Nanobody design against major sperm protein

A glutamate on a strand of major sperm protein, with a lysine and a phenylalanine nearby, was the most distinctive residue of the site reviewed here. All structures and binding outcomes were computed predictions, and none was measured experimentally.

Target sequence: MVLKRLGKITEERYDLKLEPVELRWSTNGGLQKVFLSNPTNVRRAIKVKCSDNHLYRVNPVYSFIEPGQVLSVDVARQNGGAKVDKMIFVTAKANKGDQNPRTLFTEGASKPMMVLPLIAT

Starting nanobody: EVQLVESGGGLVQTGDSLRLSCAASGSNVSYGIRAWFRQAPGKQRELVARVFPFGSADYADFAKVRFTISRDTAKQTVYLQMSSLRPEDTAVYYCAVRGGGDYYWGQGTQVTVSS

Co-folded model of the target and the binder:
């Protein structure tokens, strides 16, 4: 049985979900994963930024997140001194026809952001 | 193909607790957003709670205090712990999974709360 109409809570209340809510590291660095879930019916795109691009690498940097999709983002930290940084997920609504997520992030208009603390001790 | 089997429903009294279970079977073991919805007679199906792959949860306002969603990834099972049940909670409860696209639904389990 396929149910075509669902009672919905407003899309704004149930925006993207980031798991975990922070990443903790040793000063030796390593590789961890972060998961970004889209529980809504609105296609989204992300751009990932970091407060220290020499210390952290991320993959992917740009991506779409389809309705219902769980996206895995790899985060790698190099060996380095203890400090606190942040990873920023800039988000945008996307249309079904959009083909390149980069195009949604080329201008200076303010966009919603999600912050992931990066804590090395 | 994913199959979802709800269990744990029944007839209970106002103030009782009840734990619903939803076992998933299929090719995907650790995936998707898992959820409980409910549908009372004559009403639209509404979200109760959902749990994301790694344990974070969202709740409808009516459920925030009284209900807890959890998942056991090893058993591919999601639970809804319901406490302080009220007659207004009477509904068919459906578990669901979404890994992209629309939800896949179980058949539902009836919860009836008497005065």
């Amino acid at each position: 049985m396929v149910l075509k109409r669902l009672g919905k809570i407003t899309e704004e209340r149930y925006d993207l979900k980031l798991e975990p809510v922070e990443l903790r590291w040793s000063t030796n660095g390593g590789l961890q994963k972060v998961f970004l879930s889209n529980p809504t019916n609105v296609r989204r795109a992300i751009k990932v930024k970091c407060s220290d691009n020499h210390l952290y690498r991320v993959n992917p940097v740009y991506s779409f997140i389809e309705p219902g999709q769980v996206l895995s983002v790899d985060v790698a930290r190099q060996n380095g001194g203890a400090k606190v940084d942040k990873m920023i997920f800039v988000t945008a609504k996307a249309n079904k026809g959009d083909q390149n997520p980069r195009t949604l992030f080329t201008e200076g208009a303010s966009k919603p952001m999600m912050v992931l603390p990066l804590i090395a001790t | 193909e994913v199959q979802l089997v709800e269990s744990g429903g029944g007839l209970v009294q106002t103030g009782d607790s009840l734990r619903l279970s939803c076992a998933a079977s299929g090719s995907n073991v650790s995936y998707g957003i898992r959820a409980w919805f409910r549908q009372a007679p004559g009403k639209q199906r509404e979200l109760v709670a959902r749990v994301f792959p790694f344990g974070s949860a969202d709740y409808a306002d009516f459920a925030k205090v009284r209900f807890t969603i959890s998942r056991d990834t090893a058993k591919q099972t999601v639970y809804l712990q319901m406490s302080s049940l009220r007659p207004e909670d009477t509904a068919v409860y459906y578990c669901a999974v979404r890994g992209g696209g629309d939800y896949y639904w179980g058949q539902g389990t009836q919860v009836t709360v008497s005065s």

Numbering runs sequentially along each chain and follows no antibody scheme. In the starting model, the binder's CDR2 loop hydrogen-bonded to that glutamate, Glu19, through Phe54 and Ser56. Binder Phe52 lay against target Lys17, Ser37 and Pro39, while CDR3 reached target Asn41, Pro67 and Gly68. Each round mutated the parent sequence, meaning the best binder up to that point.

Round 1. Ser56→Thr with Asp58→Thr was predicted to be severely damaging. Binder Ser56 had contacted target Lys17 and hydrogen-bonded to target Glu19, while binder Asp58 had formed a salt bridge with the same lysine. The variant could not be placed reliably, and the effects of the two branched side chains could not be separated.

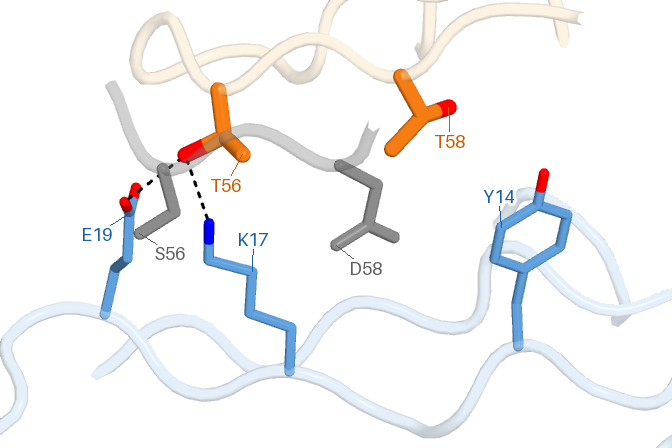
Ser56→Thr and Asp58→Thr near target Tyr14, Lys17 and Glu19, with old side chains gray, new ones orange and target residues blue. Only one of the repeated predictions is pictured each time, with dashes for its possible hydrogen bonds; a bond that most other predictions lack is treated as absent in the text.

Round 2. With Gly55→Met, Ser56→Asp and Arg98→Thr, predicted affinity fell sharply. Binder Gly55 and Ser56 had sat beside target Glu19, and binder Arg98 had hydrogen-bonded to the target's Asn41 and Pro39 backbone. No dependable pose emerged. Aspartate may have repelled the glutamate, or threonine may have lacked arginine's reach.

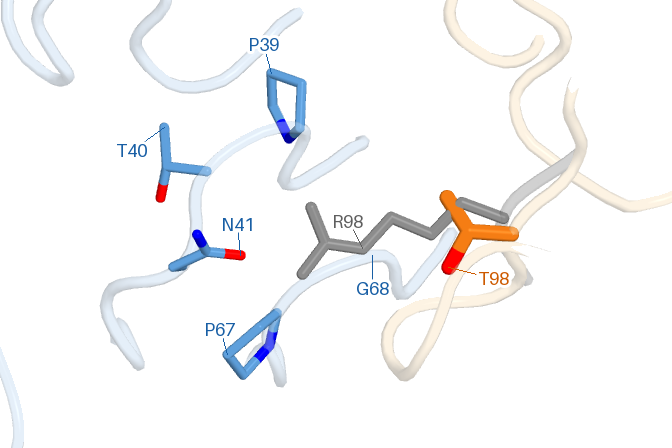
Arg98→Thr overlaid on the earlier pose, with target Pro39, Thr40, Asn41, Pro67 and Gly68.

Round 3. Asp58→Phe alone was predicted to be highly damaging. It removed the charge that had paired with target Lys17 and left the pose uncertain. Either the missing salt bridge or a bulky ring at a polar spot could have been responsible, and this round did not distinguish them.

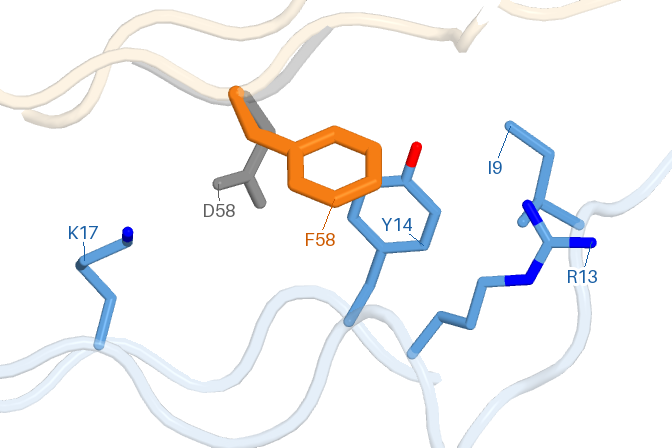
Asp58→Phe overlaid on the earlier pose, with target Ile9, Arg13, Tyr14 and Lys17.

Round 4. Phe52→Leu and Gly101→Ala together lowered predicted affinity. The binder's ring had covered target Lys17, Ser37 and Pro39, and its glycine had shared a backbone hydrogen bond with target Pro67. Leucine may have covered less surface, but two mutations and an unreliable pose left the cause open.

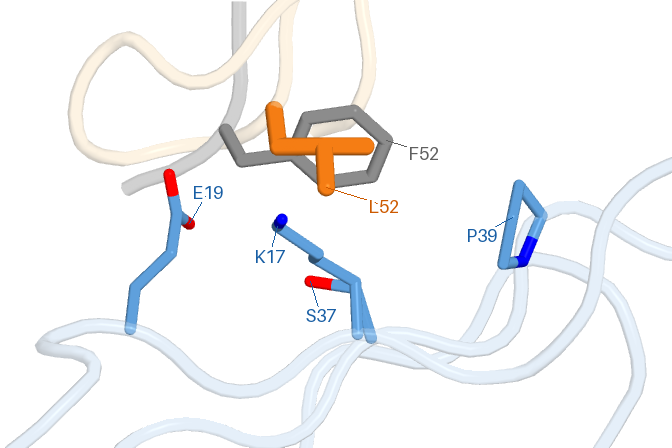
Phe52→Leu beside target Lys17, Glu19, Ser37 and Pro39.

Round 5. Ser56→Ala was predicted to be damaging. Serine had hydrogen-bonded to target Glu19 through both backbone and side chain, and alanine lacks the hydroxyl. Although the variant had no trustworthy pose, this single mutation suggested that the hydroxyl helped hold the target's carboxylate.

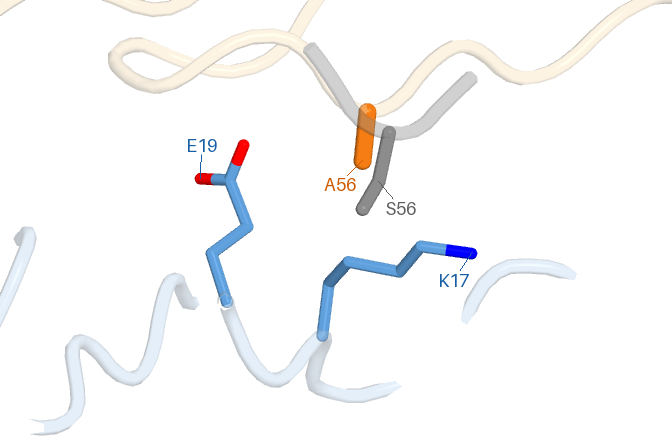
Ser56→Ala beside target Lys17 and Glu19.

Round 6. After Arg50→Tyr, Phe52→Asp and Phe54→Tyr, predicted affinity fell steeply. Binder Arg50 had rested on target Tyr14 and Pro39, Phe52 on that same proline, and Phe54 on target Glu19 and Phe35. Putting a charge where a ring had packed was a plausible cost, though the new arrangement could not be modelled with confidence.

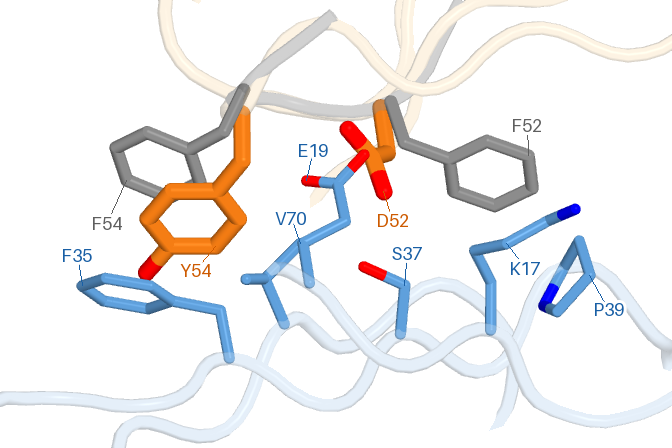
Phe54→Tyr and Phe52→Asp overlaid on the earlier pose, with target Lys17, Glu19, Phe35 and Pro39.

Round 7. Phe54→Trp with Gly99→Ser was predicted to be very damaging. Binder Phe54 had fitted against target Glu19 and Phe35, whereas binder Gly99 had only grazed target Gly68. Tryptophan may have been too large, but there was no reliable pose in which to check.

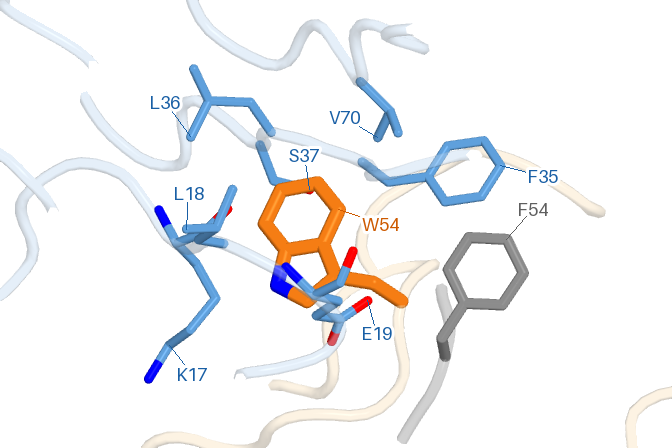
Phe54→Trp overlaid on the earlier pose, with target Glu19, Phe35, Ser37 and Val70.

Round 8. Gly32→Ala was predicted to be advantageous and entered the parent sequence. Neither residue at this CDR1 position touched the target consistently, so direct contacts did not explain the gain. Alanine restricts a backbone more than glycine does and may have steadied the loop.

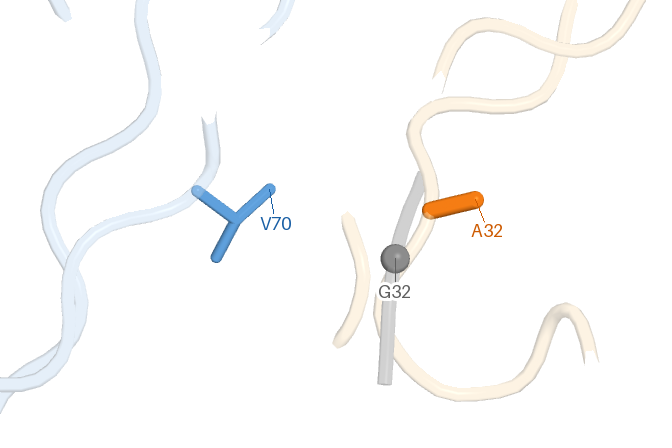
Gly32→Ala with target Val70.

Round 9. Arg50→Glu, Phe52→Met and Phe54→Gly left predicted affinity about level and were not kept. Methionine retained the contacts with target Lys17, Ser37 and Pro39. Glycine kept the backbone bond to target Glu19 but lost target Phe35, and the new glutamate hardly reached Pro39. The pose shifted, bringing binder Ile33 onto target Val70, which may have offset some losses.

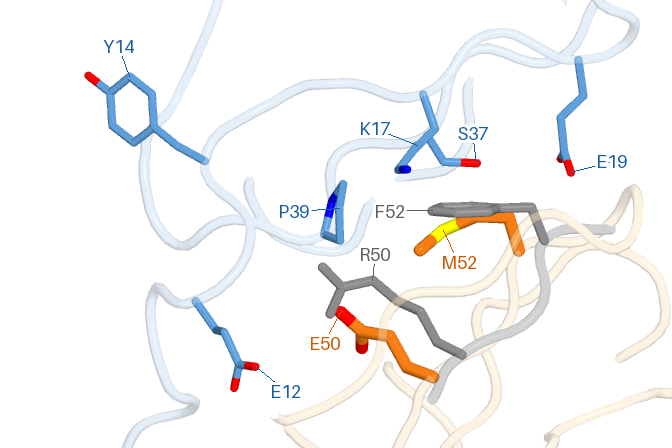
Phe52→Met and Arg50→Glu with target Tyr14, Lys17, Ser37 and Pro39.

Round 10. Gly99→Ser alone was predicted to be tolerated, leaving the parent sequence as it was. Serine made no lasting contact, binder Gly100 lost its backbone bond to target Gly68, and binder Arg45 met target Leu6. This pointed to tryptophan as the likelier problem in round 7, although the parent sequence had since changed.

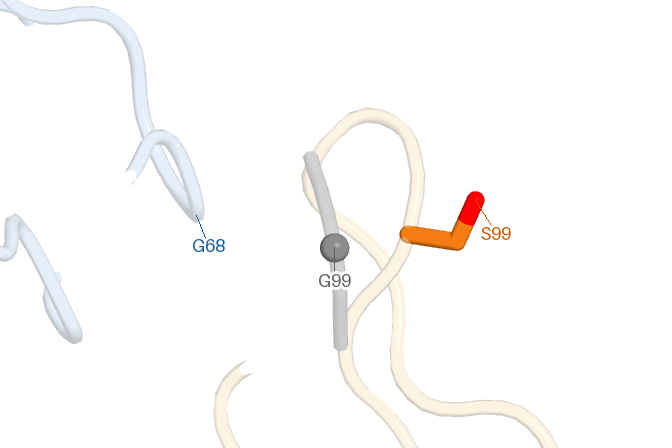
Gly99→Ser with target Gly68.

Round 11. With Pro53→Gly and Phe54→Ala, predicted affinity fell. Both new residues made backbone hydrogen bonds to target Glu19, but the proline's contact with target Val70 disappeared. In the shifted pose, binder Arg50 left target Pro39, and binder Ser56 and Asp58 left target Lys17. Smaller side chains and a more flexible turn may have seated CDR2 less well.

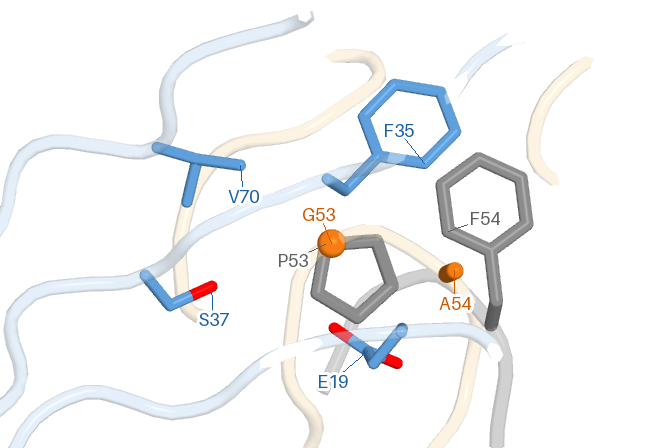
Phe54→Ala and Pro53→Gly with target Glu19, Phe35, Ser37 and Val70.

Round 12. Tyr31→Asn, Pro53→Val and Gly99→Ser were predicted to be damaging as a set. Valine kept the contact with target Val70 and added a backbone bond to target Glu19, while asparagine, like tyrosine, only brushed Val70. The binder moved, its Phe54 reaching target Pro20 and its Gly100 losing the bond to target Gly68. These mixed changes identified no clear cause.

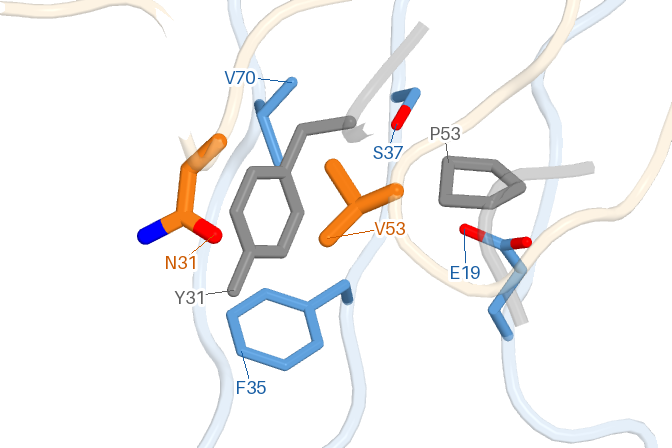
Pro53→Val and Tyr31→Asn with target Glu19, Phe35, Ser37 and Val70.

Round 13. Ala57→Glu and Gly99→Asn made little difference to predicted affinity and were not carried forward. Despite a shift in pose, the two positions stayed at the fringe of target Lys17 and Gly68, respectively. The added glutamate formed no salt bridge with the lysine.

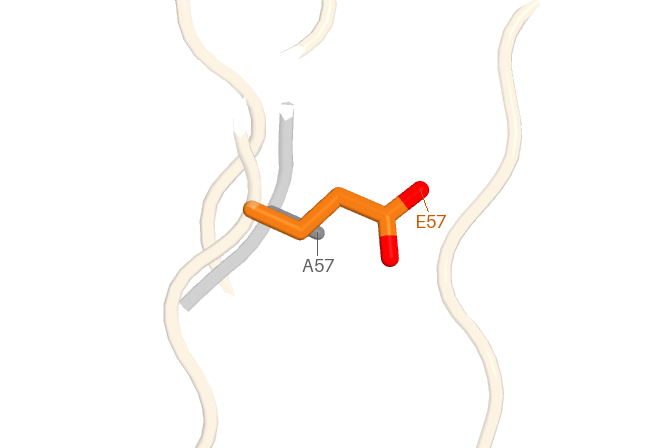
Ala57→Glu with the old binder overlaid on the new pose and no target residue near enough to draw.

Round 14. Phe52→Ala caused a large fall in predicted affinity. No convincing pose remained, probably because a methyl group could not span target Lys17, Ser37 and Pro39. Methionine had maintained those contacts in round 9, suggesting that reach and nonpolar surface mattered more than aromaticity.

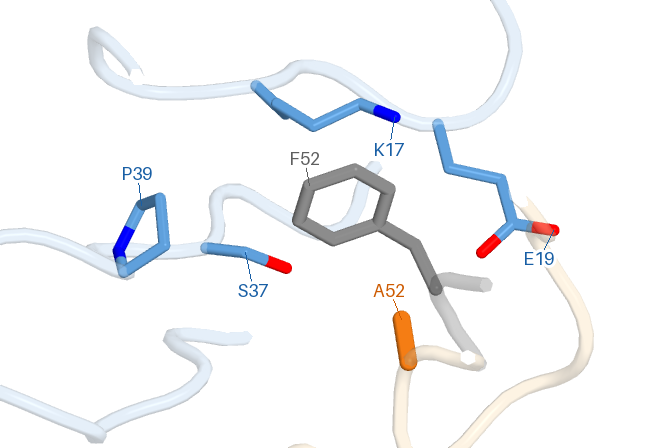
Phe52→Ala with target Lys17, Glu19, Ser37 and Pro39.

Round 15. With Phe54→Leu and Asp58→Asn, predicted affinity rose greatly, and both joined the parent sequence. Leucine preserved the contacts with target Glu19 and Phe35 and added target Pro20. Binder Ile33 gained target Val70, while binder Gly100 lost its bond to target Gly68. Asparagine gave up the contacts with target Tyr14 and Lys17, so the salt bridge appeared dispensable here, making bulk the likelier problem in round 3. Leucine may have fitted better, but neither mutation was tested alone.

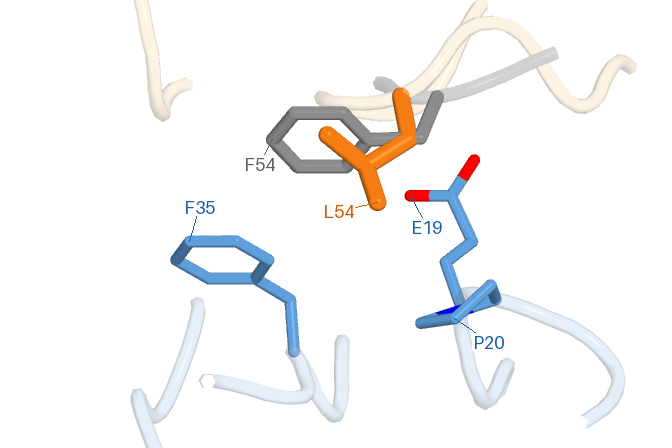
Phe54→Leu with target Glu19, Pro20 and Phe35.

Round 16. Tyr31→Ile with Gly99→Ser was predicted to be tolerated, without displacing the parent sequence. Binder Tyr31 had by now settled against target Phe35, which isoleucine only skimmed. Serine stayed clear of the target, and binder Trp105 gained a contact with target Lys4. The tyrosine's packing therefore seemed replaceable.

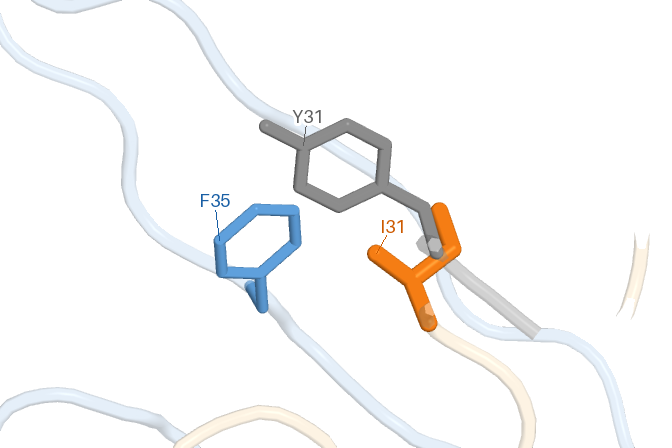
Tyr31→Ile with target Phe35.

Round 17. Tyr31→Asp, Leu54→Phe and Gly100→Pro were predicted to be strongly damaging. Binder position 31 lost target Phe35, position 54 lost target Pro20, and Ile33 lost target Val70, while the new proline lay only loosely against target Pro67. The thinner nonpolar packing was consistent with a preference for leucine, though the added charge or a stiffer CDR3 could also have contributed.

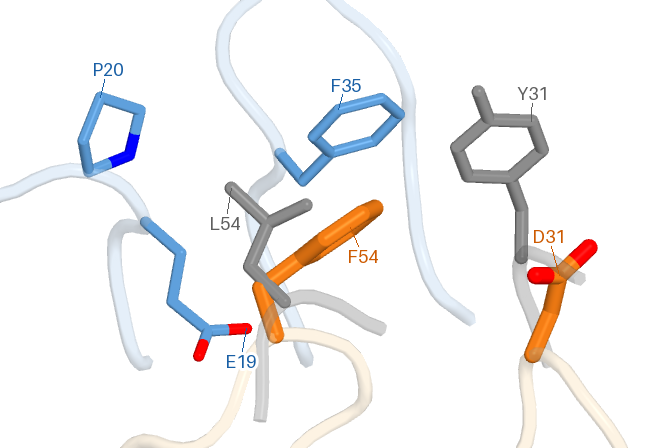
Leu54→Phe and Tyr31→Asp with target Glu19, Pro20 and Phe35.

Round 18. Pro53→Val, Gly101→Ala and Asp102→Gly raised predicted affinity and were adopted. In a shifted pose, valine contacted target Phe35 as well as Val70 and bonded to target Glu19 through its backbone, which unlike proline's has an amide hydrogen. Binder Ala101 only grazed target Asn41 and Pro67, and position 102 made no stable contact before or after. Valine offered the most visible explanation, but it had also been in the losing set of round 12, so any benefit may have depended on its neighbours.

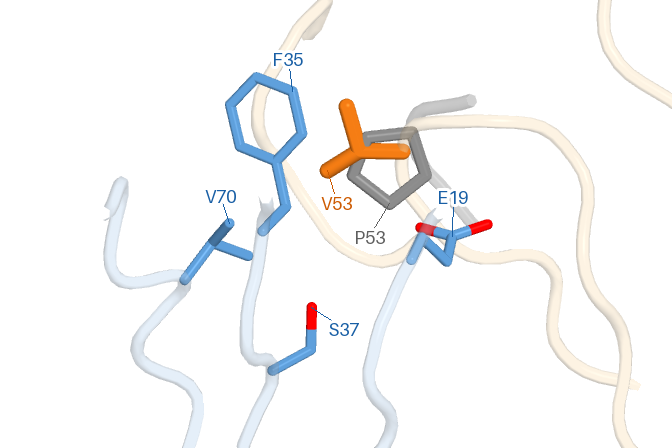
Pro53→Val with target Glu19, Phe35, Ser37 and Val70.

The best design overall came from round 18 and carried Gly32→Ala, Pro53→Val, Phe54→Leu, Asp58→Asn, Gly101→Ala and Asp102→Gly. Its predicted affinity was far above that of the starting nanobody, and its interface was modelled with confidence.

Final nanobody: EVQLVESGGGLVQTGDSLRLSCAASGSNVSYAIRAWFRQAPGKQRELVARVFVLGSANYADFAKVRFTISRDTAKQTVYLQMSSLRPEDTAVYYCAVRGGAGYYWGQGTQVTVSS

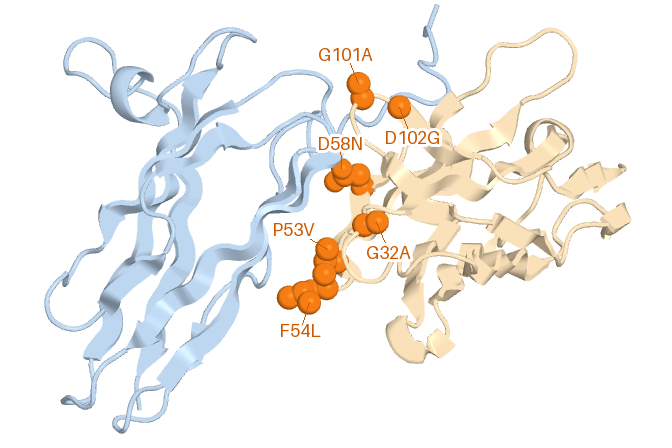
The final complex, with the target pale blue, the binder pale orange and side chains that differ from the start as orange spheres.

The predictions favored a binder that surrounded target Glu19 with backbone hydrogen bonds from positions 53 to 56, supported by the Ser56 hydroxyl. Around that polar centre they favored nonpolar packing: phenylalanine or possibly methionine at binder position 52 across target Lys17, Ser37 and Pro39, and aliphatic Ile33, Val53 and Leu54 over the patch containing target Pro20, Phe35 and Val70. Alanine was preferred to glycine at binder position 32. Binder Arg98 supplied hydrogen bonds to the target loop from Pro39 to Asn41, although it was never mutated alone.

The clearest things to avoid in the binder were alanine at 52 or 56 and phenylalanine at 58. Combined mutations also cast doubt on larger rings at 54 and on aspartate at 31, 52 or 56. Changes at 57 and 99 brought no evident gain, and the best predicted binding did not require a salt bridge to target Lys17.